# Mutations in a nanobody designed against ribosomal protein bL21

The target is large ribosomal subunit protein bL21: MYAIIESGGKQYKVQEGSAINVEKLDAEVGTTVEISKVLLVGNDGKVTVGTPVVEGSKVVAKILEHGKAKKVIAFRYKPKKHVRVKKGHRQPYTKIAIESISI

The starting binder is a nanobody (VHH): QLQLVESGGGLVQPGGSLRLSCEASGFTFSSNIMYWYRQAPGKQRELVAFITARGGANYADSVKGRFTISRDNAKNTVYLQMNSLRPEDTAIYYCAKNSSPRPDSGDYWGKGTPVTVSS

Co-folded model of the target and the binder:
């Protein structure tokens, strides 16, 4: 069984036992959250597609950690050479463990 | 009444192996996700591995390929097979189950079993 979930404007394919990085969630490490934006569920070759979500489904996840993705260098246009700061932008993320998928 | 009892820890040389066991009681073991955590002196507790009720397993990067989590639902027991042990694996290892009733840290865990990897 797998699901396509939406979190933070992005979609992820998950199954029970997955650990994935999602857009940062405002929850403490070690807590459990419910993800109700389930767009699709696949089970033994049968696919249930949401309109826009699969009603009555949920994904239960545990917050494992918060972190920042690999640095992305922001374009710099400073006119003064001695004030040269190469600012990296690292997208915040939350690592979650997929504990269960229920329909 | 809920109990998690870890065993199998000890002193082992680098490159050696240990098998940890955690015997559970006071809840429906077969429907719960089981976790192994560890905590080295002066460090925060970190997740090592988990196994879902259906047997889906996941591992921390630092132990992937060396550690294997498994469960025996007939014995209400979760295991951690630890191979190719390194000095940095030295810690107290804790078995835990997911807690649903509290919004705080939420997990129930046992007293732990100490593992020392040293020559």
């Amino acid at each position: 069984m797998y699901a396509i979930i939406e979190s933070g404007g992005k979609q992820y394919k998950v199954q029970e036992g997955s650990a994935i990085n999602v857009e940062k969630l405002d929850a403490e490490v070690g807590t459990t959250v419910e993800i109700s934006k389930v767009l699709l569920v696949g089970n033994d070759g049968k696919v249930t597609v949401g309109t826009p979500v699969v009603e009555g489904s949920k994904v239960v996840a545990k917050i494992l950690e918060h972190g920042k993705a690999k640095k992305v260098i922001a374009f710099r246009y400073k006119p003064k050479k001695h004030v040269r700061v190469k600012k990296g932008h690292r997208q915040p993320y939350t690592k979650i463990a997929i504990e269960s998928i229920s329909i | 009444q809920l109990q998690l009892v870890e065993s199998g820890g000890g002193l082992v040389q680098p490159g050696g192996s240990l098998r940890l066991s955690c015997e559970a009681s006071g809840f429906t073991f077969s429907s719960n996700i089981m976790y192994w955590y560890r905590q080295a002196p002066g460090k925060q507790r970190e997740l090592v591995a988990f196994i879902t009720a259906r047997g889906g397993a996941n591992y921390a990067d630092s132990v992937k390929g060396r550690f294997t989590i498994s469960r025996d639902n007939a014995k209400n027991t979760v295991y951690l097979q630890m191979n190719s042990l390194r000095p940095e694996d030295t810690a107290i290892y804790y078995c835990a189950k997911n807690s649903s009733p509290r919004p705080d840290s939420g997990d129930y865990w046992g007293k732990g079993t100490p593992v020392t990897v040293s020559s």

The site consists mostly of target β-strands, including Gly17 to Ala19, Gly30 to Thr32 and Ala97 to Glu99. Small side chains and the nonpolar Leu64 offer surface for packing, while Glu16, Glu28, Lys62 and Glu99 supply charges. Residues are numbered sequentially along each chain, without an antibody numbering scheme. All structures and binding effects described here are computed, and none has been measured.

1. D104G+D107Q removes two negative charges from the binder's CDR3. Neither aspartate has assignable contacts, because the starting design cannot be placed reliably on the target. The pair is predicted to be strongly beneficial and becomes the running best. Gly104 hydrogen-bonds through its backbone to target Thr32, and Gln107 grazes target Lys62. Shedding charge near a glutamate-rich site may help, as may glycine's flexibility, but the two mutations cannot be credited separately.

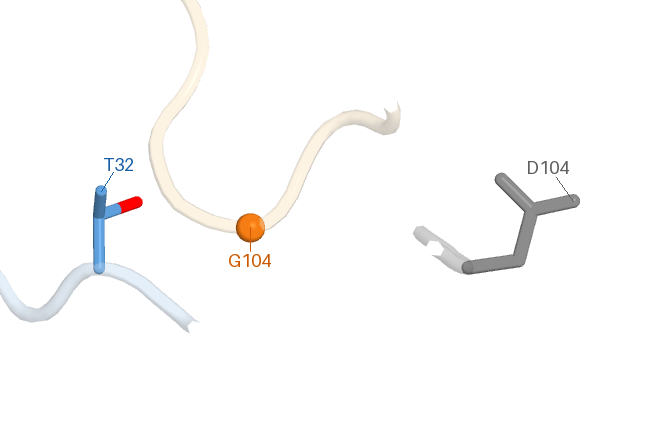
D104G near target Thr32, with the old side chain in gray, the new residue in orange and the target in blue. Here and below, any dashes link polar atoms that lie close in one sampled model; the discussion ignores those that don't recur across predictions.

2. N98K replaces a CDR3 asparagine that only just reaches target Glu99. Predicted affinity is higher, and the mutation is carried forward. Lys98 forms a salt bridge with Glu99, a likely source of the gain. Elsewhere, binder Tyr37 gains a hydrogen bond to target Lys62, and binder Pro103 trades contact with target Val60 for Glu34.

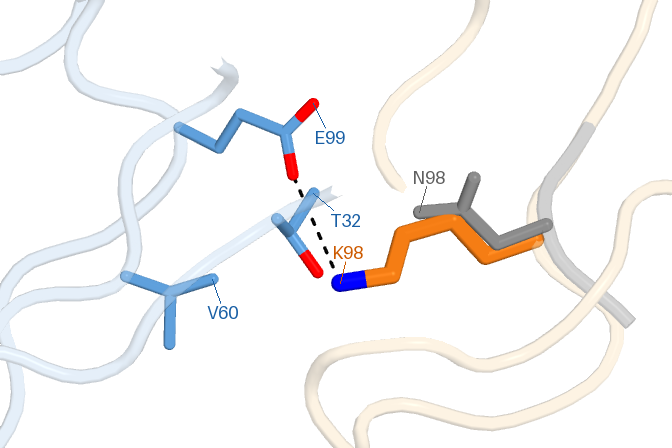
N98K with target Thr32, Val60 and Glu99.

3. F50Y+P103L+Q107F alters CDR2 and CDR3. Phe50 lies against target Gly17, Ala97, Ile98 and Glu99, Pro103 rests on target Val33 and Glu34, and Gln107 brushes Lys62. The predicted effect is strongly negative. The variant has no dependable binding geometry, so contacts cannot show which mutation is responsible.

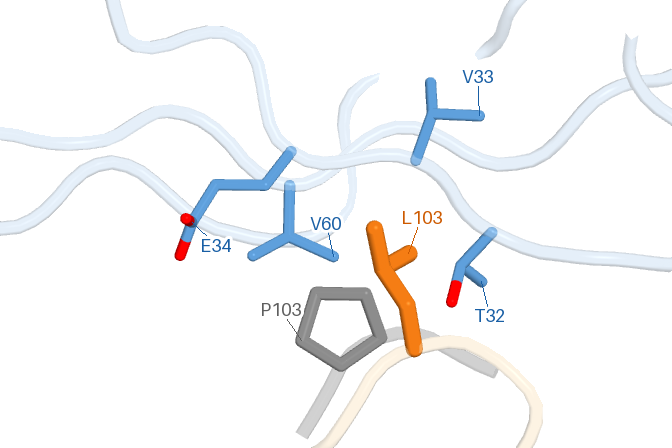
P103L beside target Thr32, Val33, Glu34 and Val60.

4. T52S+K98L changes CDR2 Thr52, which hydrogen-bonds to target Glu16 and touches both Glu16 and Glu99, along with the lysine that pairs with Glu99. This variant is expected to reduce affinity greatly. Ser52 keeps its Glu16 contacts but leaves Glu99, Leu98 finds no consistent partner, and binder Pro103 loses target Glu34. Both mutations withdraw a contact from Glu99, so either could contribute.

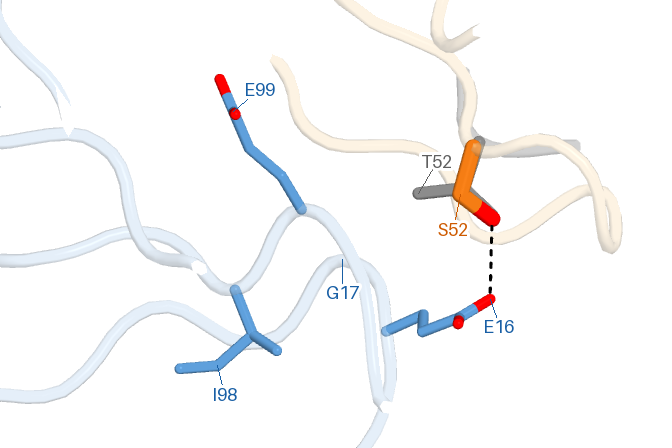
T52S among target Glu16, Gly17, Ile98 and Glu99.

5. Y35F+F50G+T52F removes the hydroxyl of CDR1 Tyr35, which lies against target Lys62 and Glu99 and hydrogen-bonds to the latter. It also strips the Phe50 ring from target Gly17 and Ala97 and enlarges Thr52 beside Glu16. Predicted affinity is far lower, and no convincing complex emerges. A lost hydrogen bond, a cavity and crowding are all plausible causes.

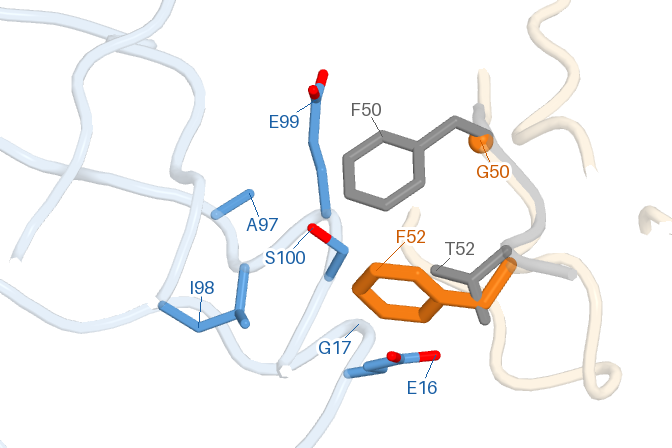
T52F and F50G facing target Glu16, Gly17 and Ala97 to Ser100.

6. F50Y+P103Y adds a hydroxyl to the ring covering target Gly17 and Ala97 and replaces the proline next to target Val33 and Glu34. The combination is predicted to be highly deleterious, leaving the binder's placement uncertain. Both variants containing F50Y fare badly, but both also replace Pro103, so either position could be the sensitive one.

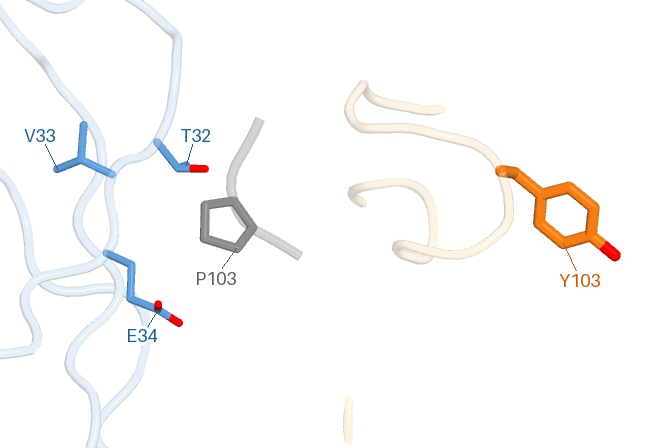
P103Y next to target Thr32, Val33 and Glu34.

7. I33Y puts an aromatic ring in CDR1, where Ile33 leans on target Glu99. The predicted effect is large and negative. With no trustworthy model of the complex, new contacts cannot be assigned, but the space beside Glu99 may be too tight for tyrosine.

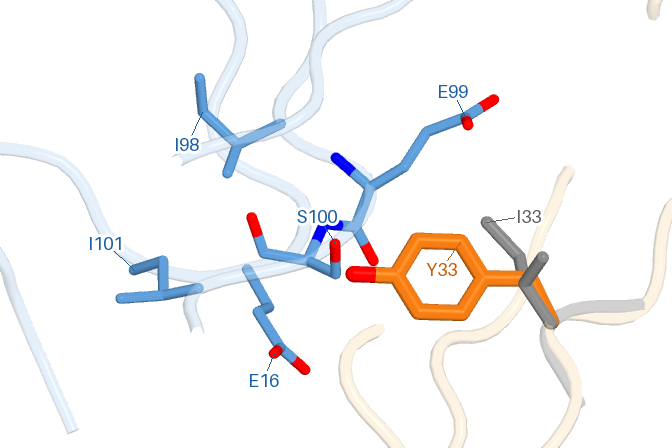
I33Y with target Glu16 and Ile98 to Ile101.

8. I33A+A57T+K98P touches all three CDRs. Ile33 rests against target Glu99, Ala57 skims target Gly17, and Lys98 holds the salt bridge to Glu99. The variant is expected to enhance affinity, and all three mutations enter the running best. Ala33 still meets Glu99, Thr57 remains peripheral, and Pro98 sits against target Thr32 and Lys62. The binder shifts: its Tyr35, Leu47 and Gln107 gain packing with target Ala97, Leu64 and Gly30, respectively, while Leu47 leaves Lys62 and Phe50 leaves Ile98 and Glu99. The new fit apparently outweighs the lost salt bridge, though this variant isolates no single cause.

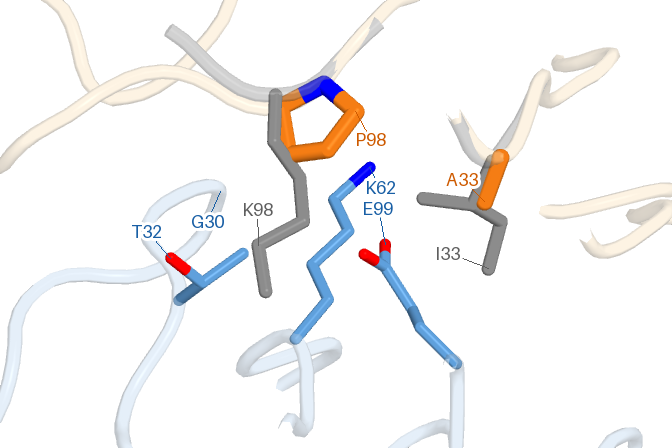
K98P and I33A with target Gly30, Thr32, Lys62 and Glu99.

9. T52R+G106E introduces two charged side chains. Thr52 now nestles against target Glu16 and Glu99, while CDR3 Gly106 lightly contacts the target stretch from Glu28 to Thr31. Predicted affinity is much lower, and the binder cannot be positioned with confidence. Arginine might seem suited to two glutamates, but it may be too bulky here, and Glu106 may be repelled by target Glu28.

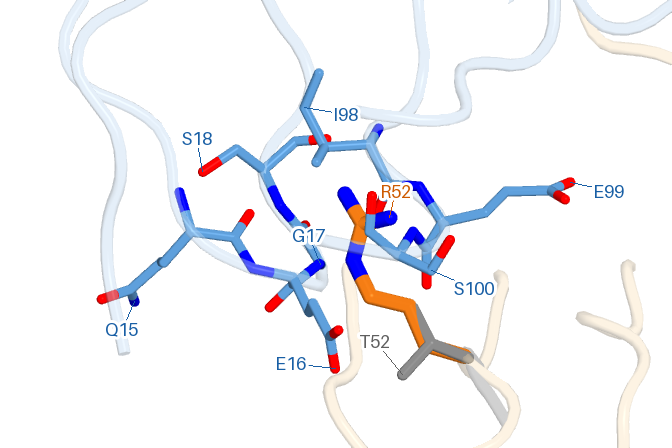
T52R near target Gln15 to Ser18 and Ile98 to Ser100.

10. F50V shrinks the CDR2 phenylalanine, which now covers target Gly17, Ala19 and Ala97. This mutation is predicted to be severely deleterious, with no well-defined complex. Those small target residues form a shallow surface suited to a broad ring. Valine is also hydrophobic but is probably too short to span it.

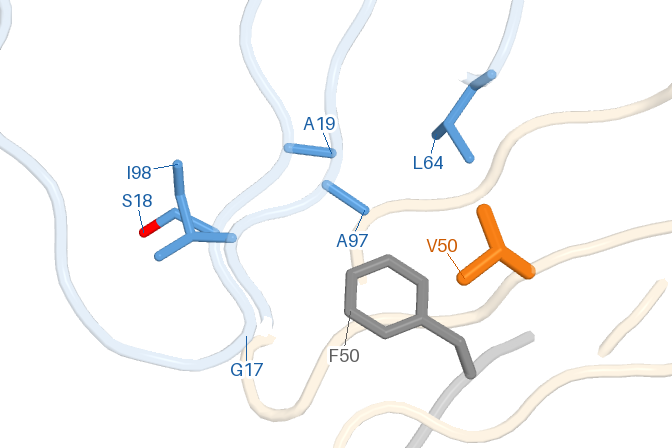
F50V over target Gly17, Ala19, Leu64 and Ala97.

11. F50H places a different ring over the same target patch of Gly17, Ala19 and Ala97. It is expected to reduce affinity sharply, and the binding geometry is again unresolved. Histidine is smaller and more polar than phenylalanine. Together with the valine result, this suggests that the patch needs both size and nonpolar character.

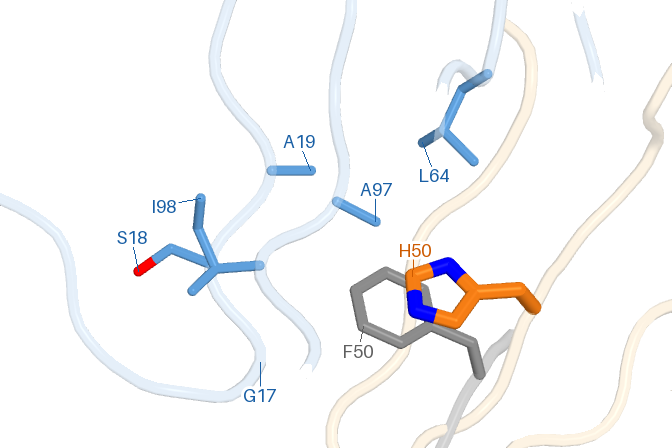
F50H over target Gly17, Ala19, Leu64 and Ala97.

12. T52S+Q107L changes the threonine against target Glu16 and Glu99 and the glutamine that rests on target Gly30 and hydrogen-bonds to Lys62. The predicted effect is strongly negative. Ser52 hydrogen-bonds to Glu16 but loses Glu99, and Leu107 merely packs against Lys62. Binder Ser105 and Gly106 gain hydrogen bonds, while binder Tyr35, Tyr37 and Pro98 lose their respective contacts with target Ala97, Lys62 and Thr32. The new bonds apparently cannot offset these losses.

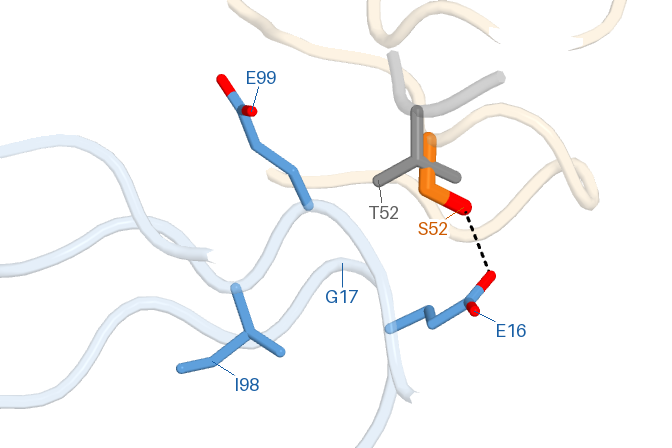
T52S beside target Glu16, Gly17, Ile98 and Glu99.

13. P98R puts a positive charge where the proline lies against target Thr32 and Lys62. Predicted affinity is lower. Arg98 forms a salt bridge with target Glu99, as Lys98 does in variant 2, but gives up the proline's packing. Lysine improves on asparagine in the earlier design, yet in this background a compact ring that stiffens the backbone seems worth more than the charge pair.

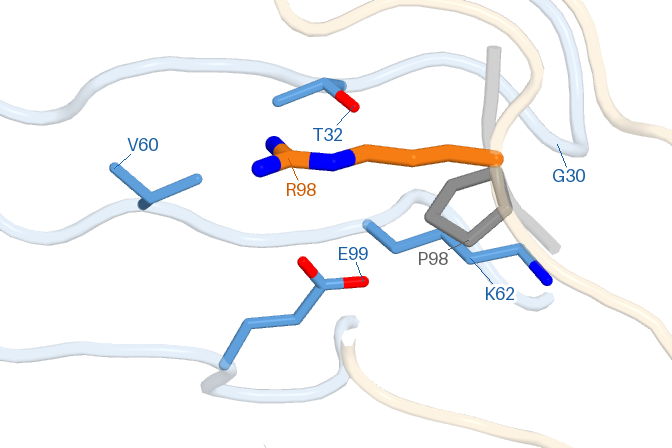
P98R among target Gly30, Thr32, Val60, Lys62 and Glu99.

14. S99K+G106E enlarges two CDR3 residues. Ser99 shares a backbone-to-backbone hydrogen bond with target Gly30, and Gly106 skirts target Glu28 to Thr31. The pair is predicted to be very deleterious. Lys99 keeps the backbone bond, packs against Gly30 and Thr31, and adds a salt bridge to Glu28. However, Glu106 has no stable contact and binder Gln107 loses Gly30. The glutamate may unsettle the loop, which leaves the lysine's own effect unknown.

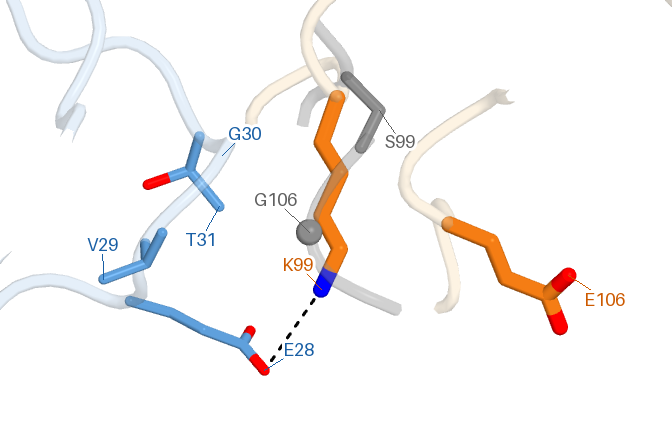
S99K and G106E along target Glu28 to Thr31.

15. T52S, on its own, removes a methyl group from the residue touching target Glu16 and Glu99. Predicted affinity is far lower. Ser52 hydrogen-bonds to Glu16 but no longer reaches Glu99. In CDR3, Ser105 gains a hydrogen bond to target Thr32, while Pro98 and Gln107 lose their packing with target Thr32 and Gly30. The methyl probably helps seat the whole binder, and its absence could account for much of the decline in variants 4 and 12.

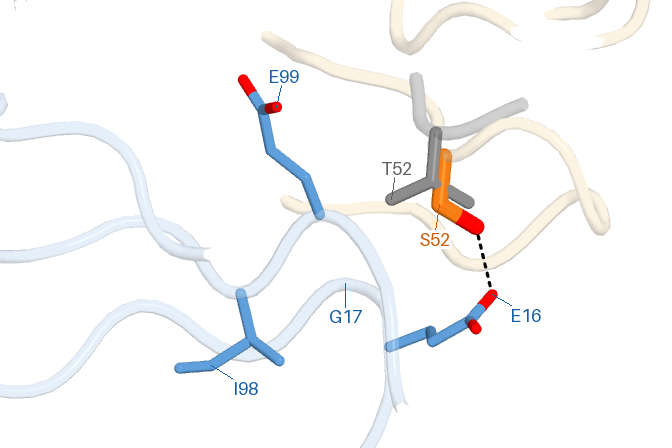
T52S with target Glu16, Gly17, Ile98 and Glu99.

16. S100H+G106I adds bulk to CDR3, where Ser100 grazes target Thr31 and Gly106 passes close to Glu28 through Thr31. The predicted effect is negative. His100 makes only glancing contact with target Thr31 and Thr32, and Ile106 has no lasting partner, although binder Ser99 gains a hydrogen bond to the target Gly30 backbone. These contacts do not clearly explain the decline.

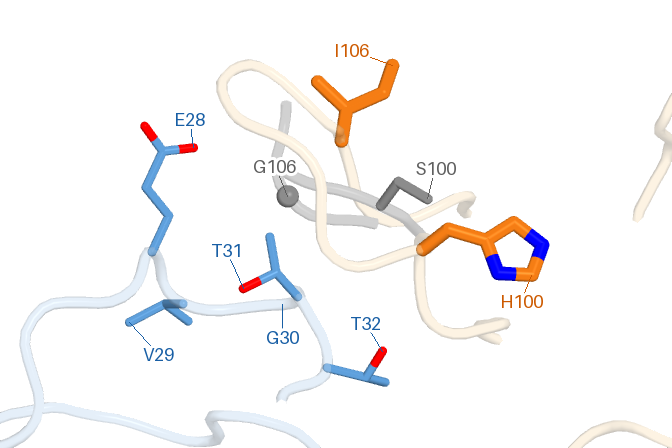
G106I and S100H along target Glu28 to Thr32.

17. R54P replaces a CDR2 arginine that forms a salt bridge with target Glu16 and a hydrogen bond to the backbone of target Ile101. The mutation is expected to reduce affinity greatly, and no reliable placement is found. Proline can make neither interaction and also restricts the backbone, so both lost contacts and an altered loop may contribute.

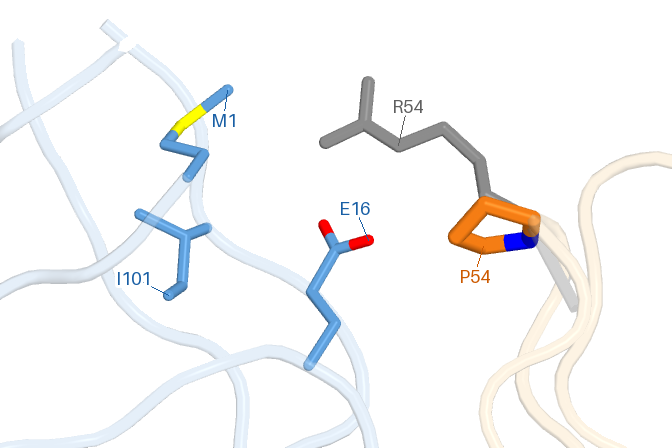
R54P near target Met1, Glu16 and Ile101.

18. S99L+G106E replaces the serine whose backbone bonds to target Gly30 and the glycine bordering target Glu28 to Thr31. Predicted affinity is much lower. Neither new residue engages the target consistently, and binder Tyr35, Tyr37 and Gln107 lose their respective contacts with target Ala97, Lys62 and Gly30. Every variant replacing Gly106 fares worse, which hints that the loop prefers glycine, although none changes it alone.

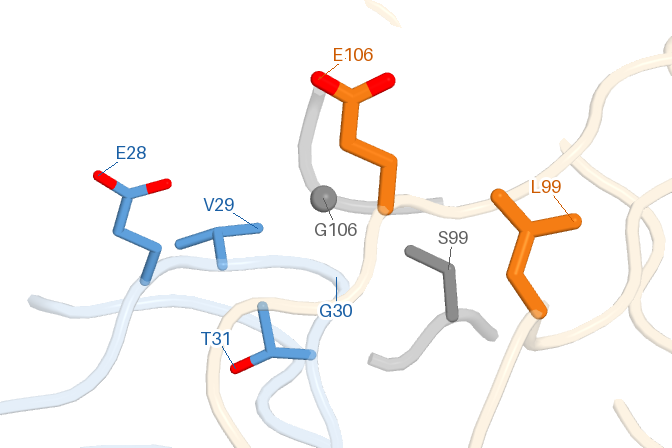
G106E and S99L along target Glu28 to Thr31.

The best design overall is variant 8, which carries I33A+A57T+N98P+D104G+D107Q relative to the start. Its predicted affinity is far higher than the starting design's, and its interface is modelled with confidence.

Its sequence is: QLQLVESGGGLVQPGGSLRLSCEASGFTFSSNAMYWYRQAPGKQRELVAFITARGGTNYADSVKGRFTISRDNAKNTVYLQMNSLRPEDTAIYYCAKPSSPRPGSGQYWGKGTPVTVSS

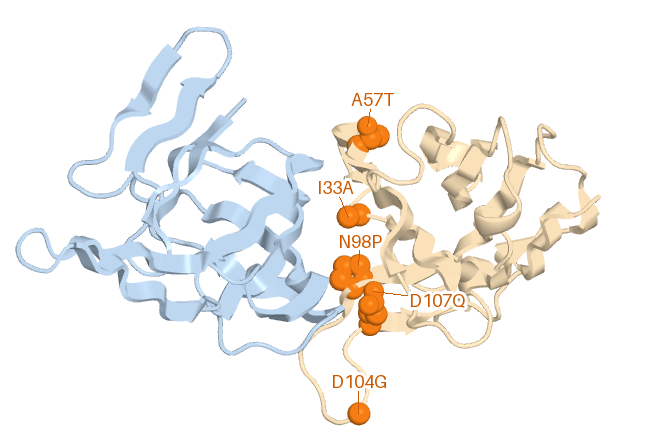
The final complex, with the target in pale blue, the binder in pale orange and side chains that differ from the start as orange spheres.

The predictions favor a binder that fits closely against the target's strands. The clearest evidence comes from single mutations in CDR2. Position 50 calls for a large nonpolar ring, phenylalanine, over target Gly17, Ala19 and Ala97. Position 52 prefers threonine against target Glu16 and Glu99, and position 54 is well served by arginine reaching target Glu16 and the Ile101 backbone. In CDR3, proline at 98, against target Thr32 and Lys62, is favored over arginine.

Other preferences rest on combined mutations or modelled contacts alone. Binder Ala33 and Tyr35 meet target Glu99, binder Tyr37 and Gln107 hydrogen-bond to target Lys62, and binder Leu47 covers target Leu64. Binder Asn58 and Ser99 hold the target backbone at Gly17 and Gly30, and glycines appear to suit binder positions 104 and 106.

The predictions argue against tyrosine at binder position 33, a smaller or more polar residue at 50, serine at 52, proline at 54 and, less certainly, acidic residues at 104, 106 and 107. At this site, an added salt bridge or hydrogen bond is not expected to help when it comes at the cost of close packing.